# Mutating a minibinder against a viral histone-like protein

The target is a viral histone-like protein: MNSLVKREVNIAITPHIELIKQLLIDSLEVVKHRASTSKASHYHFLRDNAIYYRVMRATGHTAALKQIVSNDFYSKTGIEVLALYDKEQRMFKDFPTIDDRNNVITKYDFSNKHHIISNRNIRILIITDEIGTSRVEETWNMIAHNIERLFTVELVVFLG

The starting binder is: MEAELRKRGERIDRLAEEFRANKTQERKDEASMALADFFDFVVDNALPWADESEENEEIVEEFKSKYRKLGWEIADMRPSN

In silico complex, binder last:
């Protein structure tokens, strides 16, 4: 079995990565359909339909995350994804170059630098496993405070 | 406030129609920028006005809902180039 870092197509984790990608695609279609008839506020809609996918440790989720936020995924699906980290240290480790970080953001920048997400058509917001399960309510409060700048977001996914 | 929301919304409506008619990346970007400007205006100006009464809140929510849905439509349209 080849290592995950160099041989994503050839590793045992590749089918799981494809499962996560397909989960996002299919779930987005479901929530788009639900949104057409929903009377809930945008915030409540996102919260009621959020996905909590917690089946693997971070290494598998990090590999999937890198593909999901990539230009290749956007080019093939038309789905723009933004991923949220708590702190820069983990984000810079996972995405070491500035060009790699176009679709990842820290909580601080998400809340304080709205120009980073303005005029984008972000459809899915990913909450990375770095934020942790004990901070789910804190994370929803942050989303509520920024909801107007997330106006095209239809799906929130807690990955990890 | 309602008149200003309508004016900004009508600009988005025109840009969205232009994009539907000829789906270039430039037209998609223009419509998306007008949407971003609209929601920035909502945060900075319309939300304080919405807090003044339930009638105002209803008006702002109707505009937000309409233009969020238009944003979804624009996001779903793929440019030809």
């Amino acid at each position: 079995m080849n290592s995950l870092v160099k041989r994503e197509v050839n590793i045992a984790i590749t089918p799981h990565i494809e499962l996560i990608k397909q989960l996002l695609i299919d779930s987005l279609e479901v929530v788009k359909h639900r949104a057409s008839t929903s009377k809930a506020s945008h915030y409540h809609f996102l919260r009621d339909n959020a996905i909590y996918y917690r089946v693997m440790r971070a290494t598998g989720h990090t590999a999937a995350l890198k593909q999901i936020v990539s230009n290749d995924f956007y080019s093939k699906t038309g789905i723009e994804v933004l991923a949220l980290y708590d702190k820069e240290q983990r984000m810079f480790k996972d995405f070491p170059t500035i060009d790699d970080r176009n679709n990842v953001i820290t909580k601080y920048d998400f809340s304080n630098k709205h120009h980073i997400i303005s005029n984008r058509n972000i459809r899915i917001l990913i909450i990375t496993d770095e934020i942790g399960t004990s901070r789910v309510e804190e994370t929803w409060n942050m989303i509520a405070h920024n909801i107007e700048r997330l106006f095209t977001v239809e799906l929130v996914v807690f990955l990890g | 406030m309602e008149a200003e929301l309508r004016k900004r919304g009508e600009r988005i409506d025109r840009l969205a129609e232009e994009f539907r008619a000829n789906k270039t990346q430039e037209r998609k970007d223009e419509a998306s920028m007008a949407l971003a400007d609209f929601f920035d205006f909502v945060v900075d100006n319309a939300l304080p006005w919405a807090d003044e009464s339930e009638e105002n809140e209803e008006i702002v929510e109707e505009f937000k809902s309409k233009y969020r849905k238009l944003g979804w439509e624009i996001a779903d349209m793929r440019p030809s180039n």

Every structure and binding outcome here comes from prediction, and none has been measured.

## The face of binder helix 2

The binder with F39G is predicted to fall far behind the parent sequence, here the starting design. In the parent, binder Phe39 rests against target Phe151. Glycine removes that ring, and the mutant cannot be placed reliably on the target. Lost hydrophobic contact is a likely cause, and glycine may also loosen the helix.

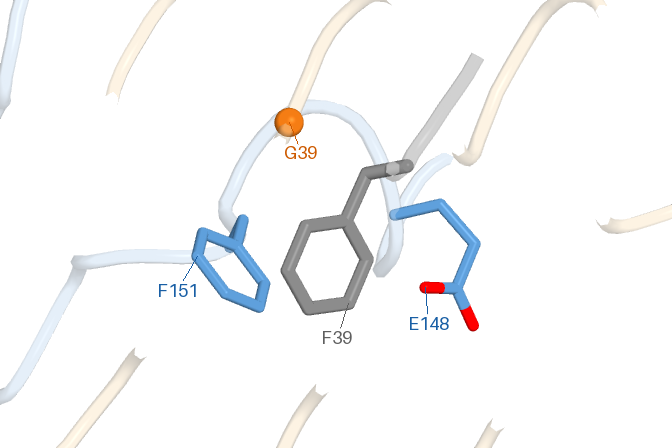
F39G beside target Glu148 and Phe151, with the old side chain in gray, the new one in orange and target residues in blue. Here and below, any dashes link polar atoms that lie close in one sampled model; only those that persist from model to model count as bonds in the text.

Compared with the parent sequence, the binder carrying S32N shows a loss of predicted affinity. Like serine, the new asparagine hydrogen-bonds to target Asn121. Elsewhere, binder Trp72 gains contact with target Phe45, while binder Arg68 leaves target Phe151. The longer side chain may shift how the binder sits, so serine stays.

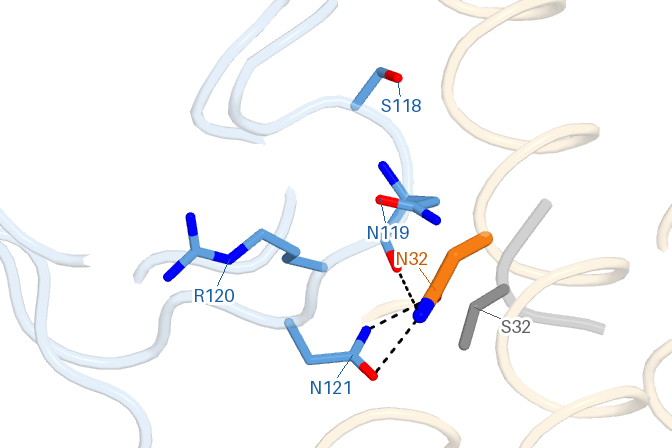
S32N beside target Ser118, Asn119, Arg120 and Asn121.

Against the target, the F39L mutant is predicted to perform worse than the parent sequence. Leucine still touches target Phe151, and binder Lys64 shifts its packing from target Glu148 to that ring. New contacts from binder Lys28 to target Tyr74 and binder Leu47 to target Glu148 do not compensate. Leucine costs less than glycine, suggesting that hydrophobic bulk helps and a phenyl ring fits better still.

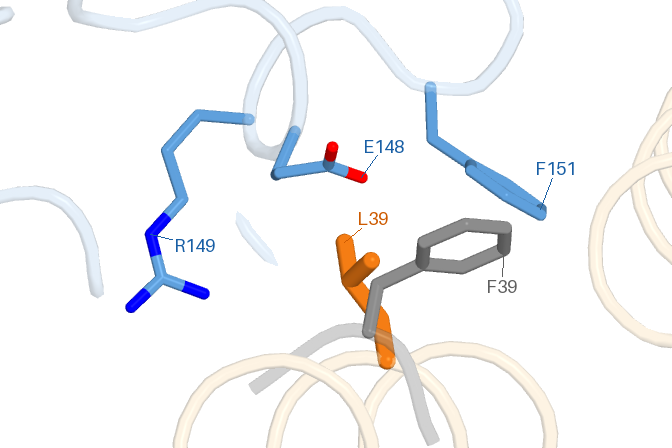
F39L beside target Glu148, Arg149 and Phe151.

## Helix 3 beside target His42

The binder with R68H is predicted to outbind the parent sequence. Histidine keeps arginine's contacts with target His42 and Phe151. Binder Met33 now reaches target Asn119, binder Ala36 meets target Phe151, and binder Lys69 hydrogen-bonds to the backbone of target Ser38. The compact ring may let the surfaces settle together differently. R68H joins the parent sequence.

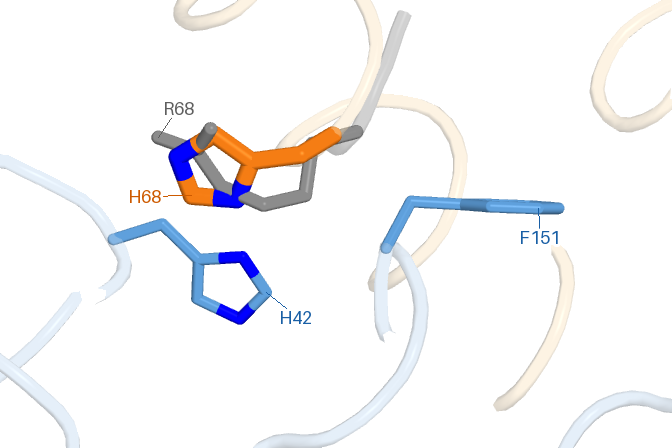
R68H beside target His42 and Phe151.

## Around target Asn119, Glu148 and Phe151

Relative to the new parent sequence, the binder carrying A36L+F39W shows a large loss of computed affinity. In the parent, binder Ala36 touches target Asn119 and Phe151, and binder Phe39 touches target Glu148 and Phe151. With both enlarged, no dependable complex emerges. Crowding is plausible, though this mutant cannot separate the two mutations.

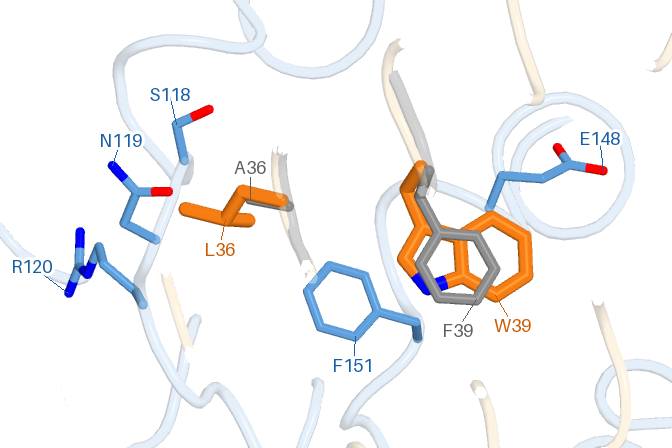
A36L+F39W overlaid on the parent pose, near target Asn119, Glu148 and Phe151.

The K64E mutant is predicted to perform far worse than the parent sequence. Binder Lys64, on helix 3, lies against target Glu148 and forms a salt bridge with it. Glutamate would replace that attraction with repulsion, which probably explains why the mutant has no convincing bound arrangement.

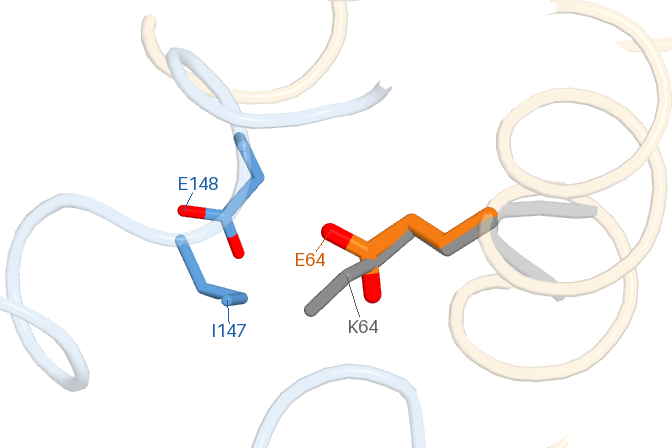
K64E overlaid on the parent pose, near target Ile147 and Glu148.

The binder with L35E+R78P is expected to underperform the parent sequence by a wide margin. Binder Leu35 normally contacts target Phe151, while binder Arg78, in a loop, touches target Gly78 and hydrogen-bonds to the backbone of target Ser75. The mutant's placement is uncertain. Glutamate brings charge to a hydrophobic contact and proline cannot donate a hydrogen bond, so either could be responsible.

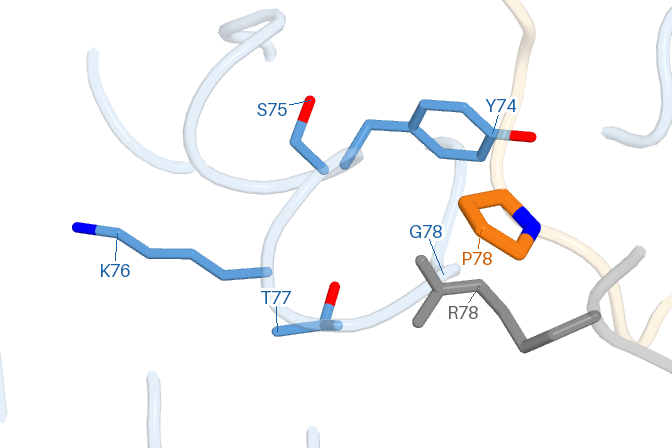
R78P overlaid on the parent pose, near target Tyr74 through Gly78.

Compared with the parent sequence, the binder carrying A36I+K64G shows a steep drop in predicted affinity. Isoleucine adds branched bulk where binder Ala36 meets target Asn119 and Phe151, and glycine removes the salt bridge to target Glu148. No clear binding mode remains, and each mutation's share of the loss is unknown.

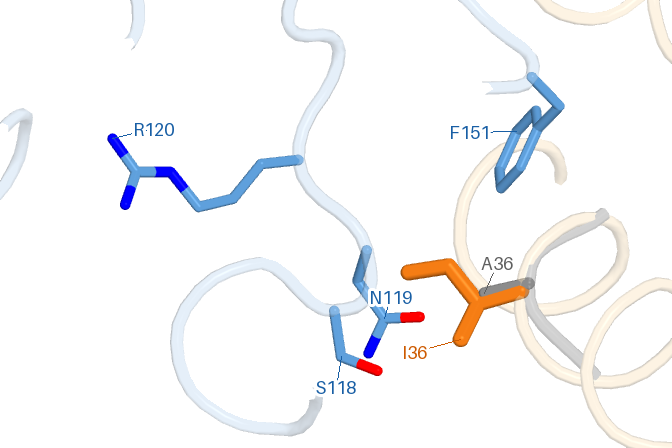
A36I overlaid on the parent pose, near target Ser118, Asn119 and Phe151.

Against the target, the A36L mutant is predicted to fare far worse than the parent sequence. Leucine touches target Ser118 in place of Asn119 and Phe151, and distant binder Arg78 loses its hydrogen bond to target Ser75. A36L is therefore damaging even without F39W. The space seems to suit a methyl group, with larger side chains displacing the binder.

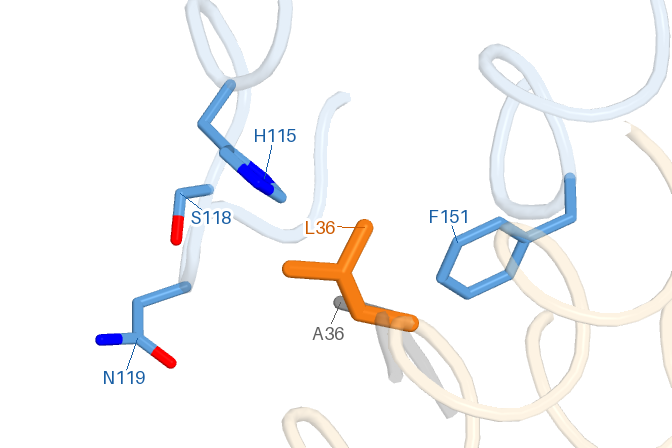
A36L beside target His115, Ser118, Asn119 and Phe151.

The binder with M33H roughly matches the parent sequence in predicted binding. Binder Met33, on helix 2, leans on target Asn119, whereas histidine only grazes it. Binder Ala36 also picks up target Ser118. The methionine contact appears to matter little, but without a clear gain the mutation is not kept.

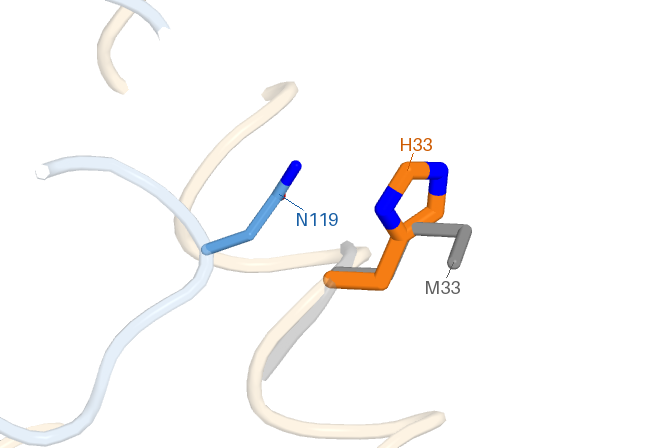
M33H beside target Asn119.

## From target Arg149 to Glu154

Compared with the parent sequence, the binder carrying W72I shows a gain in predicted affinity. Binder Trp72, on helix 3, spreads across target Ala35, His42, Phe45 and Thr152 through Glu154, and hydrogen-bonds to the backbone of target Val153. Isoleucine touches only target Thr152 and Glu154.

Binder His68 now trades its packing against target Phe151 for a hydrogen bond to that residue's backbone. Binder Met33 and Lys69 lose their links to target Asn119 and Ser38, and binder Asp76 comes near the similarly charged target Glu154. These contacts do not readily explain the gain, although a smaller hydrophobic group may fit more easily. The parent sequence now carries R68H+W72I.

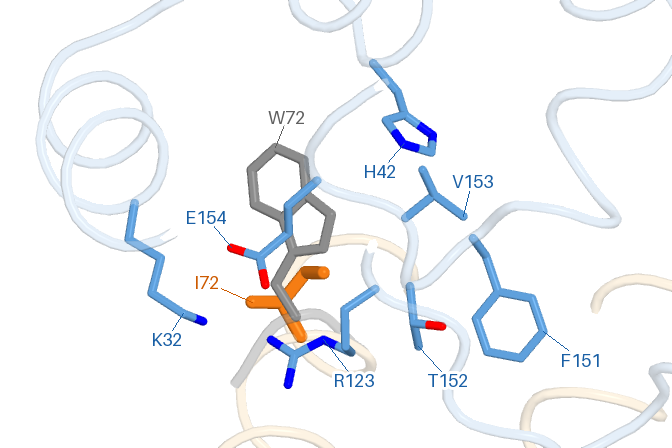
W72I beside target His42, Thr152, Val153 and Glu154.

The D40S mutant is predicted to perform far worse than this parent sequence. Binder Asp40, on helix 2, forms a salt bridge with target Arg149. Serine is shorter and neutral, and the mutant finds no well-defined position on the target. The charge pair probably anchors this helix.

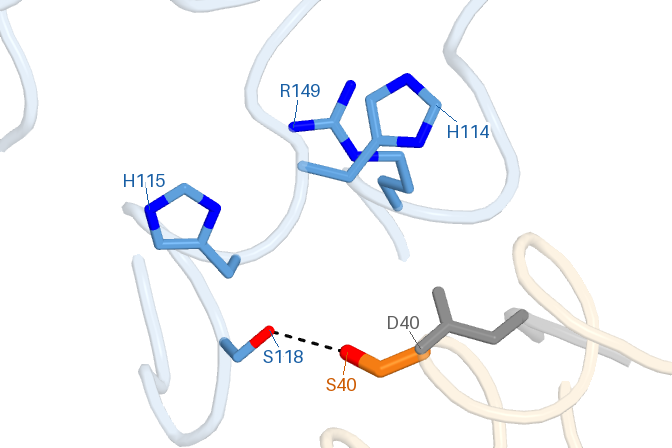
D40S beside target His114, His115, Ser118 and Arg149.

## Around target Asn121 and Arg123

The binder with S32T+H68R is predicted to outbind the parent sequence. Threonine keeps serine's hydrogen bond to target Asn121 and adds contact with target Asn119 and Arg120. The restored binder Arg68 still touches target His42, and lies against target Phe151 instead of bonding to its backbone. Binder Ala36 and Arg78 gain contact with target Ser118 and Gly78, respectively.

Threonine's extra methyl group may improve the fit, but neither mutation is isolated, and histidine's earlier advantage arose with Trp72 still in the binder. Both mutations are carried forward.

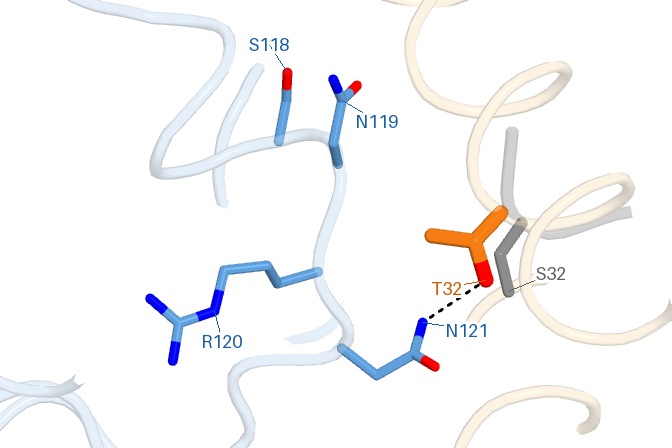
S32T beside target Ser118, Asn119, Arg120 and Asn121.

Relative to the updated parent sequence, the binder carrying T32M+I72K shows a loss of modelled affinity. Methionine touches target Asn121 and Phe151 but gives up threonine's hydrogen bond and its contacts with target Asn119 and Arg120. Lysine retains isoleucine's contacts and adds a salt bridge to target Glu154. The lost hydroxyl or the cost of partly burying a charge could outweigh that bridge. Neither mutation is kept.

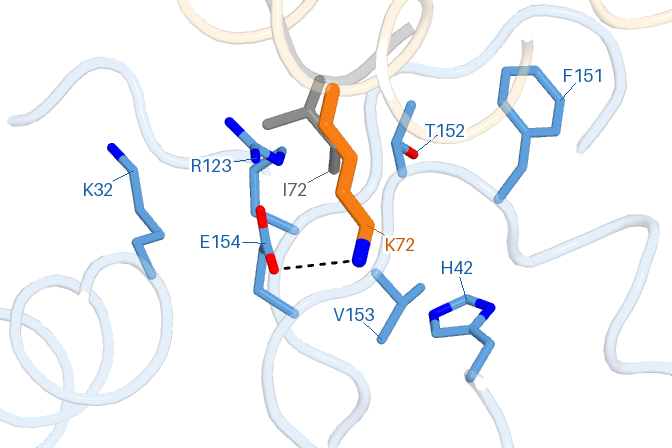
I72K beside target Lys32, Arg123, Thr152 and Glu154.

Against the target, the A75R mutant is expected to perform far worse than the parent sequence. Binder Ala75, on helix 3, nestles against target Asn121, Arg123 and Thr152. Arginine gains a salt bridge to target Glu154 and a hydrogen bond to the backbone of target Thr152, but puts positive charge beside target Arg123.

Although binder Asp40 gains a hydrogen bond to target Ser118, binder Thr32 loses its links to target Arg120 and Asn121, and binder Ile72 leaves target Glu154. Bulk and repulsion probably cost more than the new bonds return.

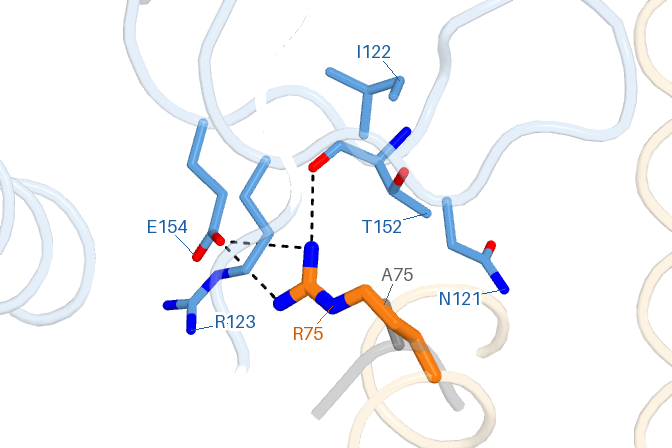
A75R beside target Asn121, Arg123, Thr152 and Glu154.

The binder with D76E+R78F is predicted to greatly underperform the parent sequence. Glutamate keeps aspartate's salt bridges to target Lys32 and Arg123, adds packing against both, and remains near target Glu154. Phenylalanine touches target Thr77 and Gly78 but lacks arginine's hydrogen bond to target Ser75, while binder Lys28 gains one to target Tyr74. The lost bond or the longer acid may matter, but the contacts do not clearly account for so large a drop.

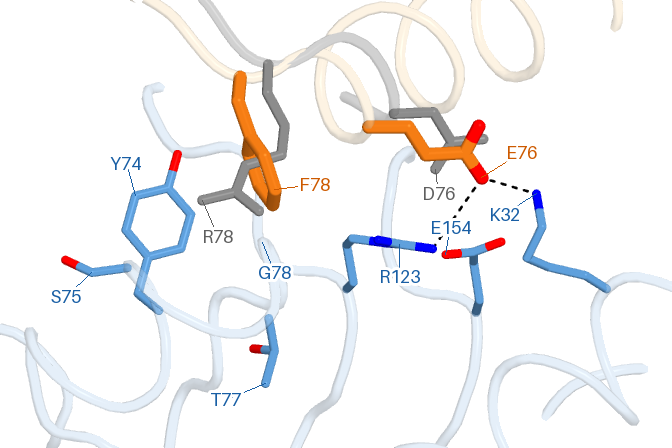
D76E+R78F beside target Lys32, Ser75, Thr77, Gly78 and Arg123.

## The interface as a whole

The best design carries S32T+W72I, with binder position 68 back at its original arginine. It is predicted to bind far better than the starting design, through a confidently modelled interface.

Its sequence is: MEAELRKRGERIDRLAEEFRANKTQERKDEATMALADFFDFVVDNALPWADESEENEEIVEEFKSKYRKLGIEIADMRPSN

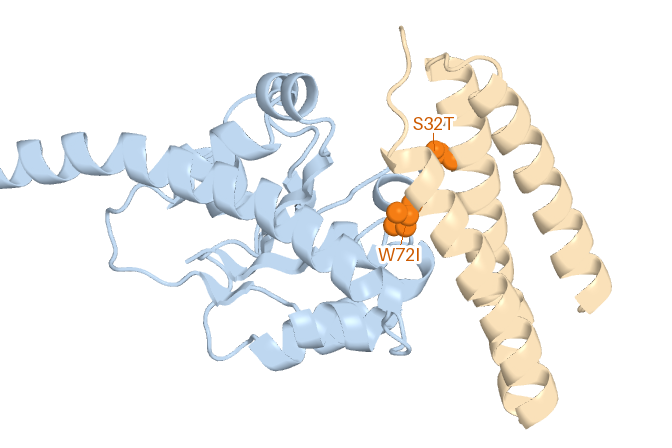
The whole complex, with the target in pale blue, the binder in pale orange and the S32T and W72I side chains as orange spheres.

The predictions favor a hydrophobic center around target Phe151, with binder Phe39 supported by Leu35 and by Val43 against neighboring target Glu148 and Arg149. Complementary charges flank it: binder Asp40 pairs with target Arg149, and binder Lys64 with target Glu148. Binder Leu35, Asp76 and Arg78 also seem worth keeping, though they change only in double mutants.

Elsewhere on the binder, the predictions favor a small hydroxyl-bearing side chain at position 32 to reach target Asn121, isoleucine over tryptophan at 72, and alanine at 36 and 75. Position 68 accepts histidine or arginine, with a preference that may depend on the rest of the sequence, and position 33 tolerates methionine or histidine. They disfavor shrinking Phe39, enlarging either alanine, removing the charge at 40, reversing it at 64, and placing a bulky positive side chain beside target Arg123.